The target was a cyclophilin TM1367-like domain-containing protein, with this sequence: MAPRLRLRIGEVEAVVELNETETARALYESAPFESVAETWGDEVYFSTPVSKGLEEGHAKEVVELGEVGYWPPGRAMCLFFGPTPVSGPGEIRPASAVTIVGRLVTDPEELRKVKDGDPIKVEREEG

The starting binder was a nanobody, numbered here straight along its chain: EVQLVESGGGLVKPGGSLRLSCAASGFTISLFTMAWFRQAPGKEREFVSAIFRDGTTAYVDSVKGRFTISRDNAKNSLYLQMNSLRAEDTAVYYCAANRGWGLRPENFEYWGQGTLVTVSS

Here is the predicted structure of the unmutated complex.
């Protein structure tokens, strides 16, 4: 079974299924950790203990609904549930390229309840 | 005392170019996310471009390929090269600084007074 992280973001709970990237593995290994949510259009992001550049073959400048990225400038996990302020028509676009590290198992629309400044606890999910 | 002072605005014809400068004092710009915002009459202030601490850049869709953000850490200055200017680029342009990584206007601690760019025949 693919590794998963459980995110407790204020009153919202989200589960991320991680892919096989080295960045996803580093994120999994870094849990548990705490952070603070920031919002930017229909994106929630938060800093992590992981410091990595973009991972070749897995970087995207435009993402799909519910994809989860790692954004090197902020050492951040990014949860995409719709357009950002820099998105063009019909696209979901991060501020700059992200490494795709997984997808939300949780309905992405649940993230709309997250407020800027909400506390986050990130934990490994055990079956 | 922290100051951000923009310069380089003016009147330019469509298709023309301008280079905006922002001189920073009281802090080291390489330790901040530096950004340009703009505000057209009757509109809300909008994100234009940013350069992050690691040198990565971001651009609003409407300016991609036409505008280039850069910084000179030795001069503690931020720049915006604006090419192929269009009437919709007419706005007051603001330099801003944020200790964090957010790109919403509320995330920015320090703001310049702005420099007017007018694109008109």
């Amino acid at each position: 079974m693919a590794p998963r992280l459980r995110l407790r973001i204020g009153e919202v709970e989200a589960v991320v299924e991680l892919n096989e990237t080295e960045t996803a593995r580093a994120l999994y290994e870094s849990a548990p950790f705490e952070s603070v949510a920031e919002t930017w259009g229909d994106e929630v992001y938060f800093s992590t203990p992981v410091s990595k550049g973009l991972e070749e073959g897995h970087a995207k400048e435009v993402v799909e609904l519910g994809e989860v990225g790692y954004w090197p400038p902020g050492r951040a996990m990014c949860l995409f549930f719709g357009p950002t302020p820099v998105s063009g028509p019909g696209e979901i676009r991060p501020a700059s390229a992200v490494t795709i590290v997984g997808r939300l198992v949780t309905d992405p629309e649940e993230l709309r309840k997250v407020k800027d400044g909400d506390p986050i606890k990130v934990e490994r999910e055990e079956g | 005392e922290v100051q951000l002072v923009e310069s380089g605005g003016g009147l330019v014809k469509p298709g023309g170019s301008l280079r905006l400068s922002c001189a920073a004092s009281g802090f080291t710009i390489s330790l901040f996310t530096m950004a340009w915002f703009r505000q057209a009459p009757g509109k809300e202030r909008e994100f234009v471009s940013a350069i992050f601490r690691d040198g990565t850049t971001a651009y609003v869709d409407s300016v991609k390929g036409r505008f280039t953000i850069s910084r000179d850490n030795a001069k503690n200055s931020l720049y915006l090269q604006m090419n192929s200017l269009r009437a919709e680029d007419t706005a007051v342009y603001y330099c801003a600084a944020n200790r964090g990584w957010g790109l919403r206007p509320e995330n920015f601690e320090y703001w310049g007074q702005g420099t007017l760019v007018t694109v008109s025949s």

Every structure and every effect on binding that follows was computed, and none was measured.

In the first round, the binder carrying A58I was predicted to bind far more weakly than the starting design. Binder A58, in CDR2, had rested against A95 in a target loop. With isoleucine there, the nanobody could no longer be placed on the target with any confidence. A likely reading is that the two surfaces came close enough to admit a methyl group but not a branched side chain. Alanine stayed.

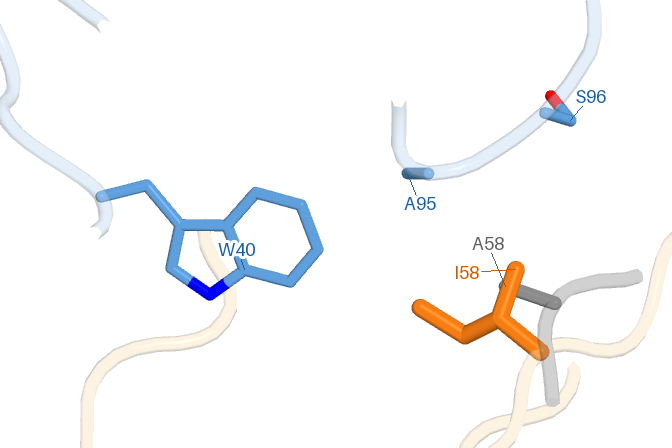
The A58I swap beside target W40, A95 and S96, with the old side chain in gray, the new one in orange and the target's residues in blue. The close-ups each come from a single predicted structure, whose polar contacts are dashed; the text goes by what most predictions agree on, which may be fewer bonds.

When R104K/N107R was introduced into the starting design in round two, predicted binding improved. Both positions lay in CDR3. Binder R104 had leaned on target D116 and formed a salt bridge with it. Lysine kept that bridge, lay against target W40, and hydrogen-bonded to both the side chain and the backbone of target T39. Binder N107 had only grazed target E38, whereas the longer, positively charged arginine settled against it and bridged to both E38 and D116.

Elsewhere, binder W101 picked up target Y45, while it and binder D54 eased away from target P73. The new pair seemed well matched to this acidic patch, although neither swap could be credited alone. Both were carried forward as the best design so far.

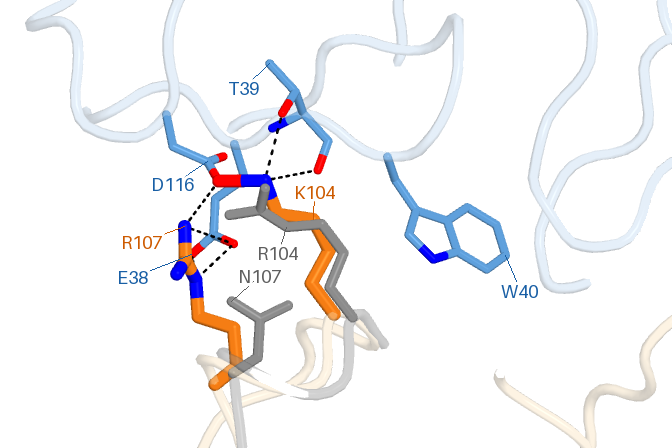
The R104K/N107R swaps with target E38, T39, W40 and D116.

In round three, modelled binding strength for the T57R variant seemed about level with the best design so far. Binder T57, in CDR2, only brushed target A95 and S96, and arginine did no more. A much larger, charged side chain was probably tolerated because the position had so little to do with the target. The swap was not kept.

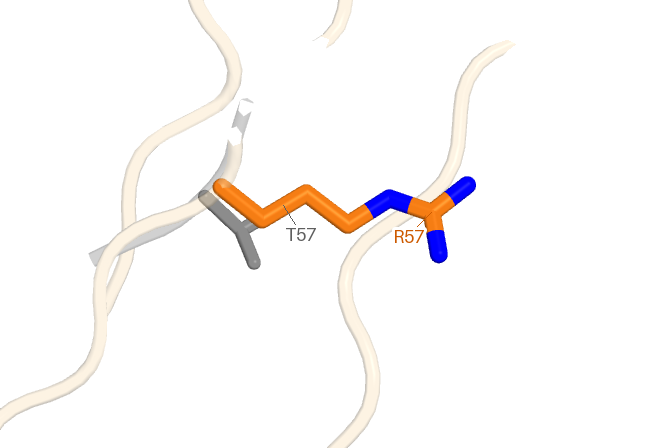
The T57R swap, with no target residue near enough to be drawn.

Benchmarked against the best design so far, the F52L variant of round four ranked lower for predicted binding. Binder F52, in CDR2, lay against target W71 on a strand and P73 in a helix. Leucine reached the same residues, so a lost partner could not explain the result. A flat aromatic ring often pairs well with tryptophan and proline, and leucine may have offered a poorer fit. Phenylalanine remained.

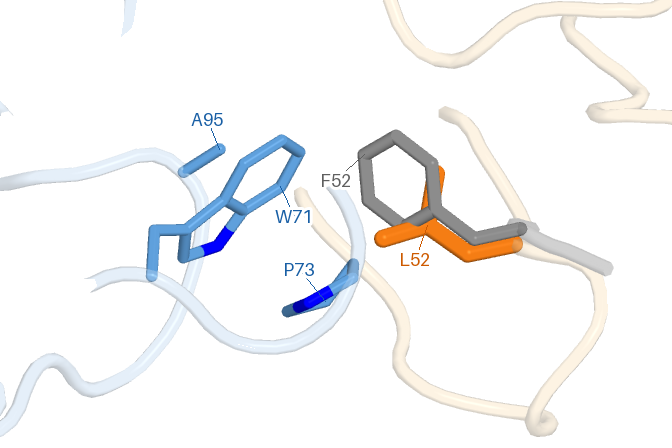
The F52L swap with target W71, P73 and A95.

Round five's variant, D54T, gave a loss of predicted affinity relative to the best design so far. Binder D54, in CDR2, by now made only glancing contact with target P73, and threonine found no consistent partner. So faint a contact did little to explain the decline. Aspartate was retained.

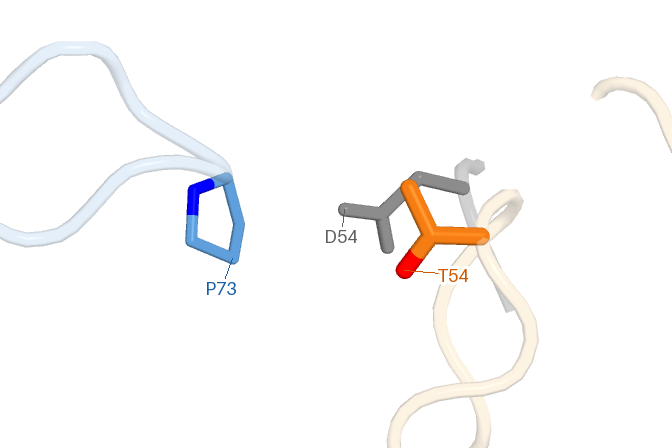
The D54T swap near target P73.

Carrying Y59V/R107H in round six, the binder was essentially unchanged in predicted binding from the best design so far. Binder position 59, in CDR2, skimmed target V86 as either tyrosine or valine. In CDR3, histidine gave up arginine's salt bridges to target E38 and D116 and made a hydrogen bond to E38. That suggested a polar link to E38 could serve in place of the bridges, though the two swaps might also have offset each other. Neither was adopted.

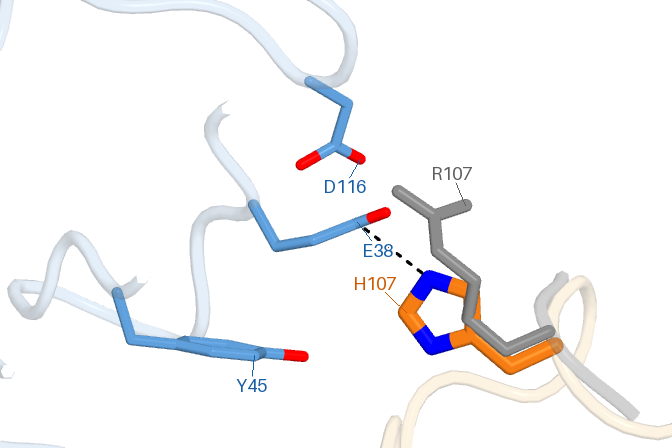
The R107H swap with target E38, Y45 and D116.

When D54K went into the best design so far in round seven, computed binding declined sharply. Where aspartate had grazed target P73, lysine held no lasting contact, and the framework's K64 came to rest on target R93. Again the contacts did not account for the result. Since a neutral residue had hurt and a positive one hurt more, the negative charge at binder position 54 may have mattered, perhaps at longer range or through the shape of CDR2. The swap was dropped.

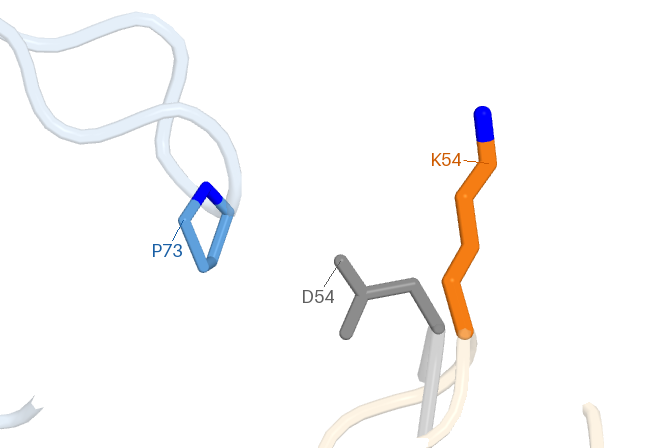
The D54K swap near target P73.

In round eight, predicted binding strength for K104R/R107S seemed lower than for the best design so far. Arginine at binder position 104 still hydrogen-bonded to target T39 and touched D116, but it lacked lysine's bond to the T39 backbone, its contact with W40 and its salt bridge. The short serine at 107 scarcely reached target E38. CDR3 thus lost its salt bridges to the acidic patch, a plausible cause that could not be divided between the swaps. K104 and R107 stayed.

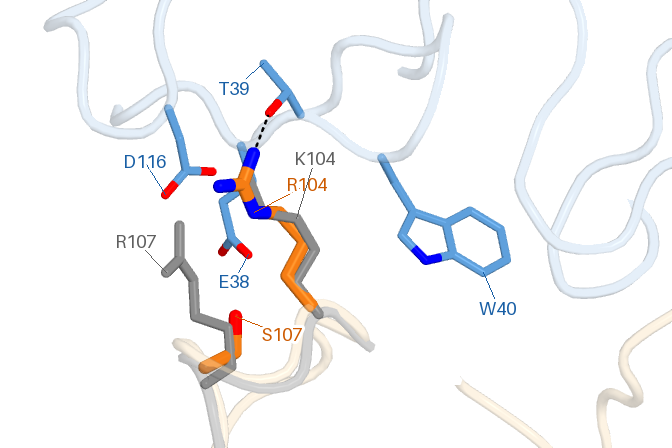
The K104R/R107S swaps with target E38, T39, W40 and D116.

Set against the best design so far, round nine's L103S/R107Y variant ranked far lower for predicted binding. In CDR3, L103 had covered target W40, and R107 had paired with target E38 and D116. The variant had no reliable bound arrangement from which to read new contacts. Removing a hydrophobic side chain and a positive charge together probably left the loop too little to hold on with. Both swaps were discarded.

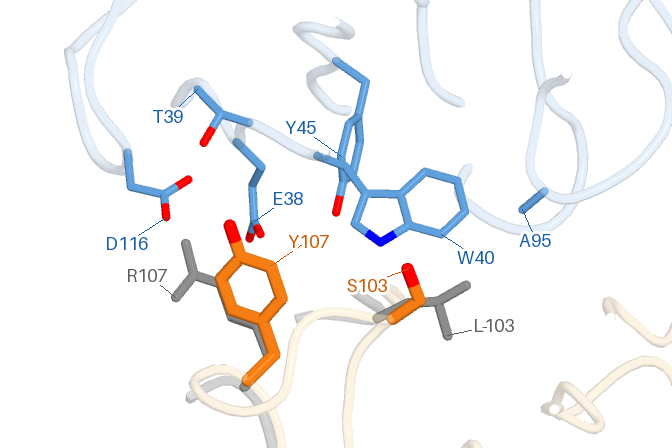
The L103S/R107Y swaps laid onto the earlier design's pose, with target E38, T39, W40, Y45, A95 and D116.

Round ten's variant, W101F, gave a gain in predicted affinity over the best design so far. Binder W101, in CDR3, had lain against target Y45, S47 and W71 on the strands and G74 in a helix. Phenylalanine kept all of these except S47. The smaller ring may have sat more comfortably among the target's aromatic residues, though the contacts alone did not show why it did better. F101 joined K104 and R107 in the best design so far.

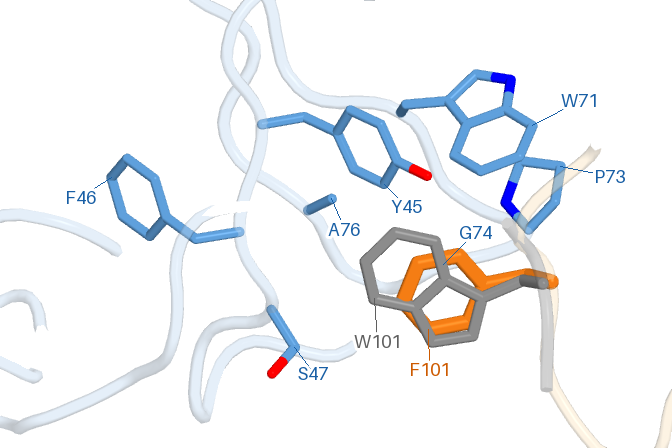
The W101F swap with target Y45, F46, S47, W71, P73, G74 and A76.

Carrying A58L in round eleven, the binder was severely impaired in modelled binding compared with the best design so far. Alanine's contact with target A95 gave way to a complex too uncertain to interpret. Leucine branches farther from the backbone than isoleucine, yet it too fared very poorly, which pointed to bulk as the trouble at this CDR2 position. Alanine was kept again.

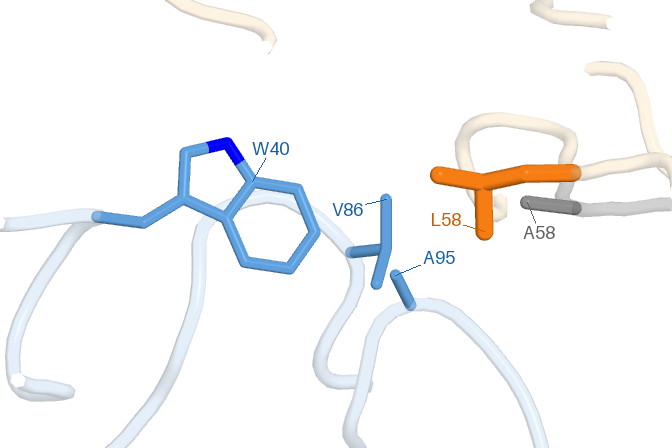
The A58L swap with target W40, V86 and A95.

When Y59F was introduced into the best design so far in round twelve, predicted binding held roughly steady. With or without its hydroxyl, this CDR2 ring only brushed target V86, so the hydroxyl appeared to add little. Binder K104 also slipped off target W40, at no evident cost. The swap was not carried forward.

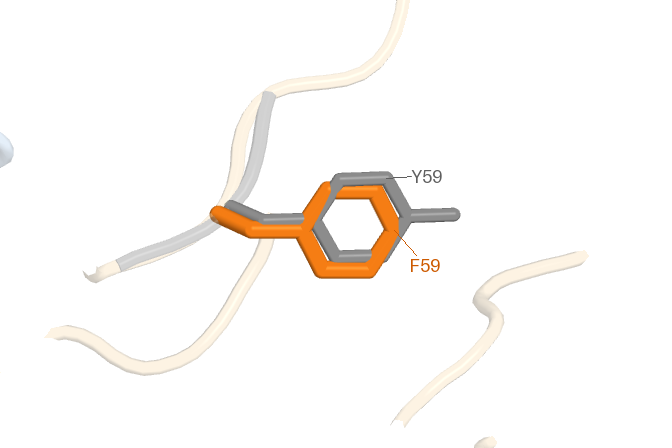
The Y59F swap, with no target residue within drawing range.

In round thirteen, expected binding strength for F52W/G102R was far lower than for the best design so far. Tryptophan in CDR2 kept target W71 and P73 and added A95. In CDR3, G102 had hardly met target E38 and Y45, while arginine pressed on both and formed a salt bridge with E38. Binder R107, meanwhile, lost its bridge to target D116.

So added contacts were no guarantee of a better prediction. The larger side chains may have crowded the interface, or CDR3 may have needed glycine's backbone freedom, but this round could not separate those ideas. Neither swap was kept.

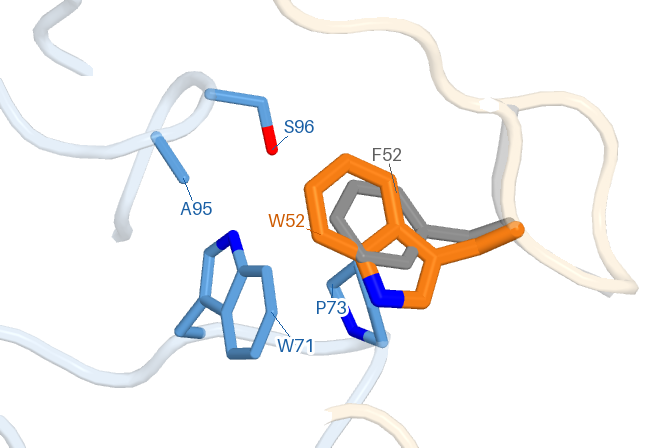
The F52W swap with target W71, P73, A95 and S96.

Compared with the best design so far, which now contained F101, the F52L variant of round fourteen ranked lower for predicted binding. Leucine again preserved the contacts with target W71 and P73. Binder T56 lost its hold on P73, and binder K64 gained a hydrogen bond to the backbone of target V86. Seeing the same outcome in two backgrounds strengthened the inference that phenylalanine's shape suited this spot, and F52 stayed.

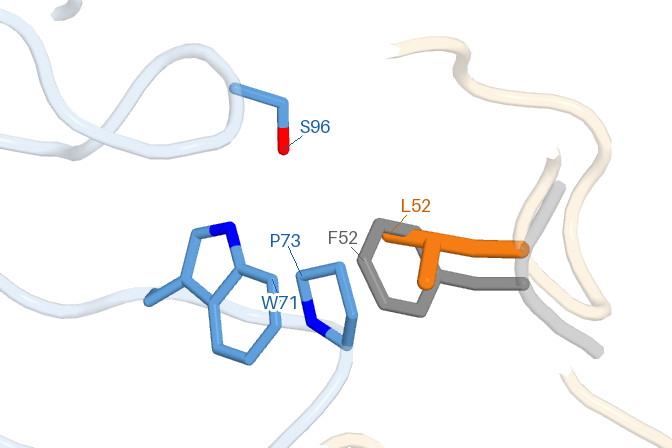
The F52L swap with target W71, P73 and S96.

Round fifteen's variant, F52D/L103F, gave a large loss of predicted affinity against the best design so far. Binder F52 had engaged target W71 and P73, and binder L103 had engaged W40, but the variant yielded no trustworthy placement. Aspartate would have put a charge against a largely nonpolar surface, and phenylalanine may have been too bulky beside W40. Either or both could have been responsible, and both were left behind.

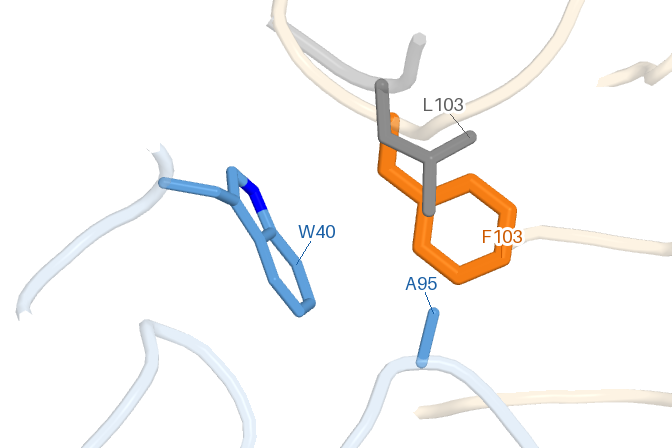
The L103F swap with target W40 and A95.

The best design overall was therefore W101F/R104K/N107R, with all its swaps in CDR3. It was predicted to bind far better than the start, through a confidently modelled interface.

Its sequence was: EVQLVESGGGLVKPGGSLRLSCAASGFTISLFTMAWFRQAPGKEREFVSAIFRDGTTAYVDSVKGRFTISRDNAKNSLYLQMNSLRAEDTAVYYCAANRGFGLKPERFEYWGQGTLVTVSS

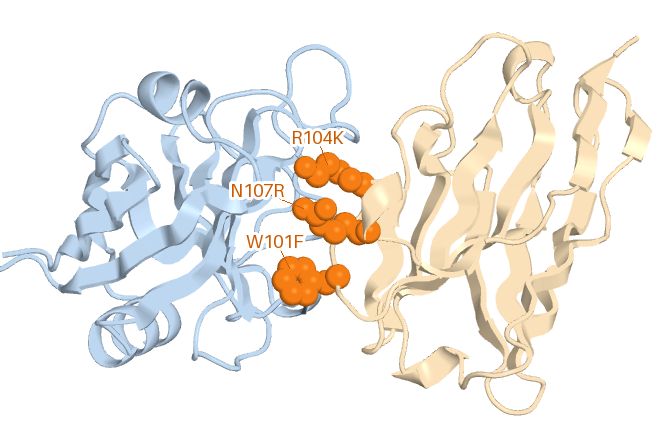
The whole final complex, with the target in pale blue, the binder in pale orange and the W101F/R104K/N107R side chains as orange spheres.

So what did this target want from a binder? The predictions favored phenylalanine at binder position 101, against target Y45, W71 and G74, and at 52, against W71 and P73. Near target E38, T39 and D116 they favored lysine at 104 together with arginine at 107, though histidine at 107 was tolerated alongside Y59V. They also favored a small alanine at 58, facing target A95, and aspartate at 54, for reasons the contacts left open. Binder L103 on target W40, T56 on P73, and the framework's F47 and D61 on V86 and G88 completed the interface, though none was tested alone.

The predictions argued against bulk at binder position 58, leucine at 52, and threonine or especially lysine at 54. They also disfavored the pairs K104R/R107S, L103S/R107Y, F52W/G102R and F52D/L103F. Positions 57 and 59, at the edge of the interface, accepted the swaps tried there but offered no predicted gain.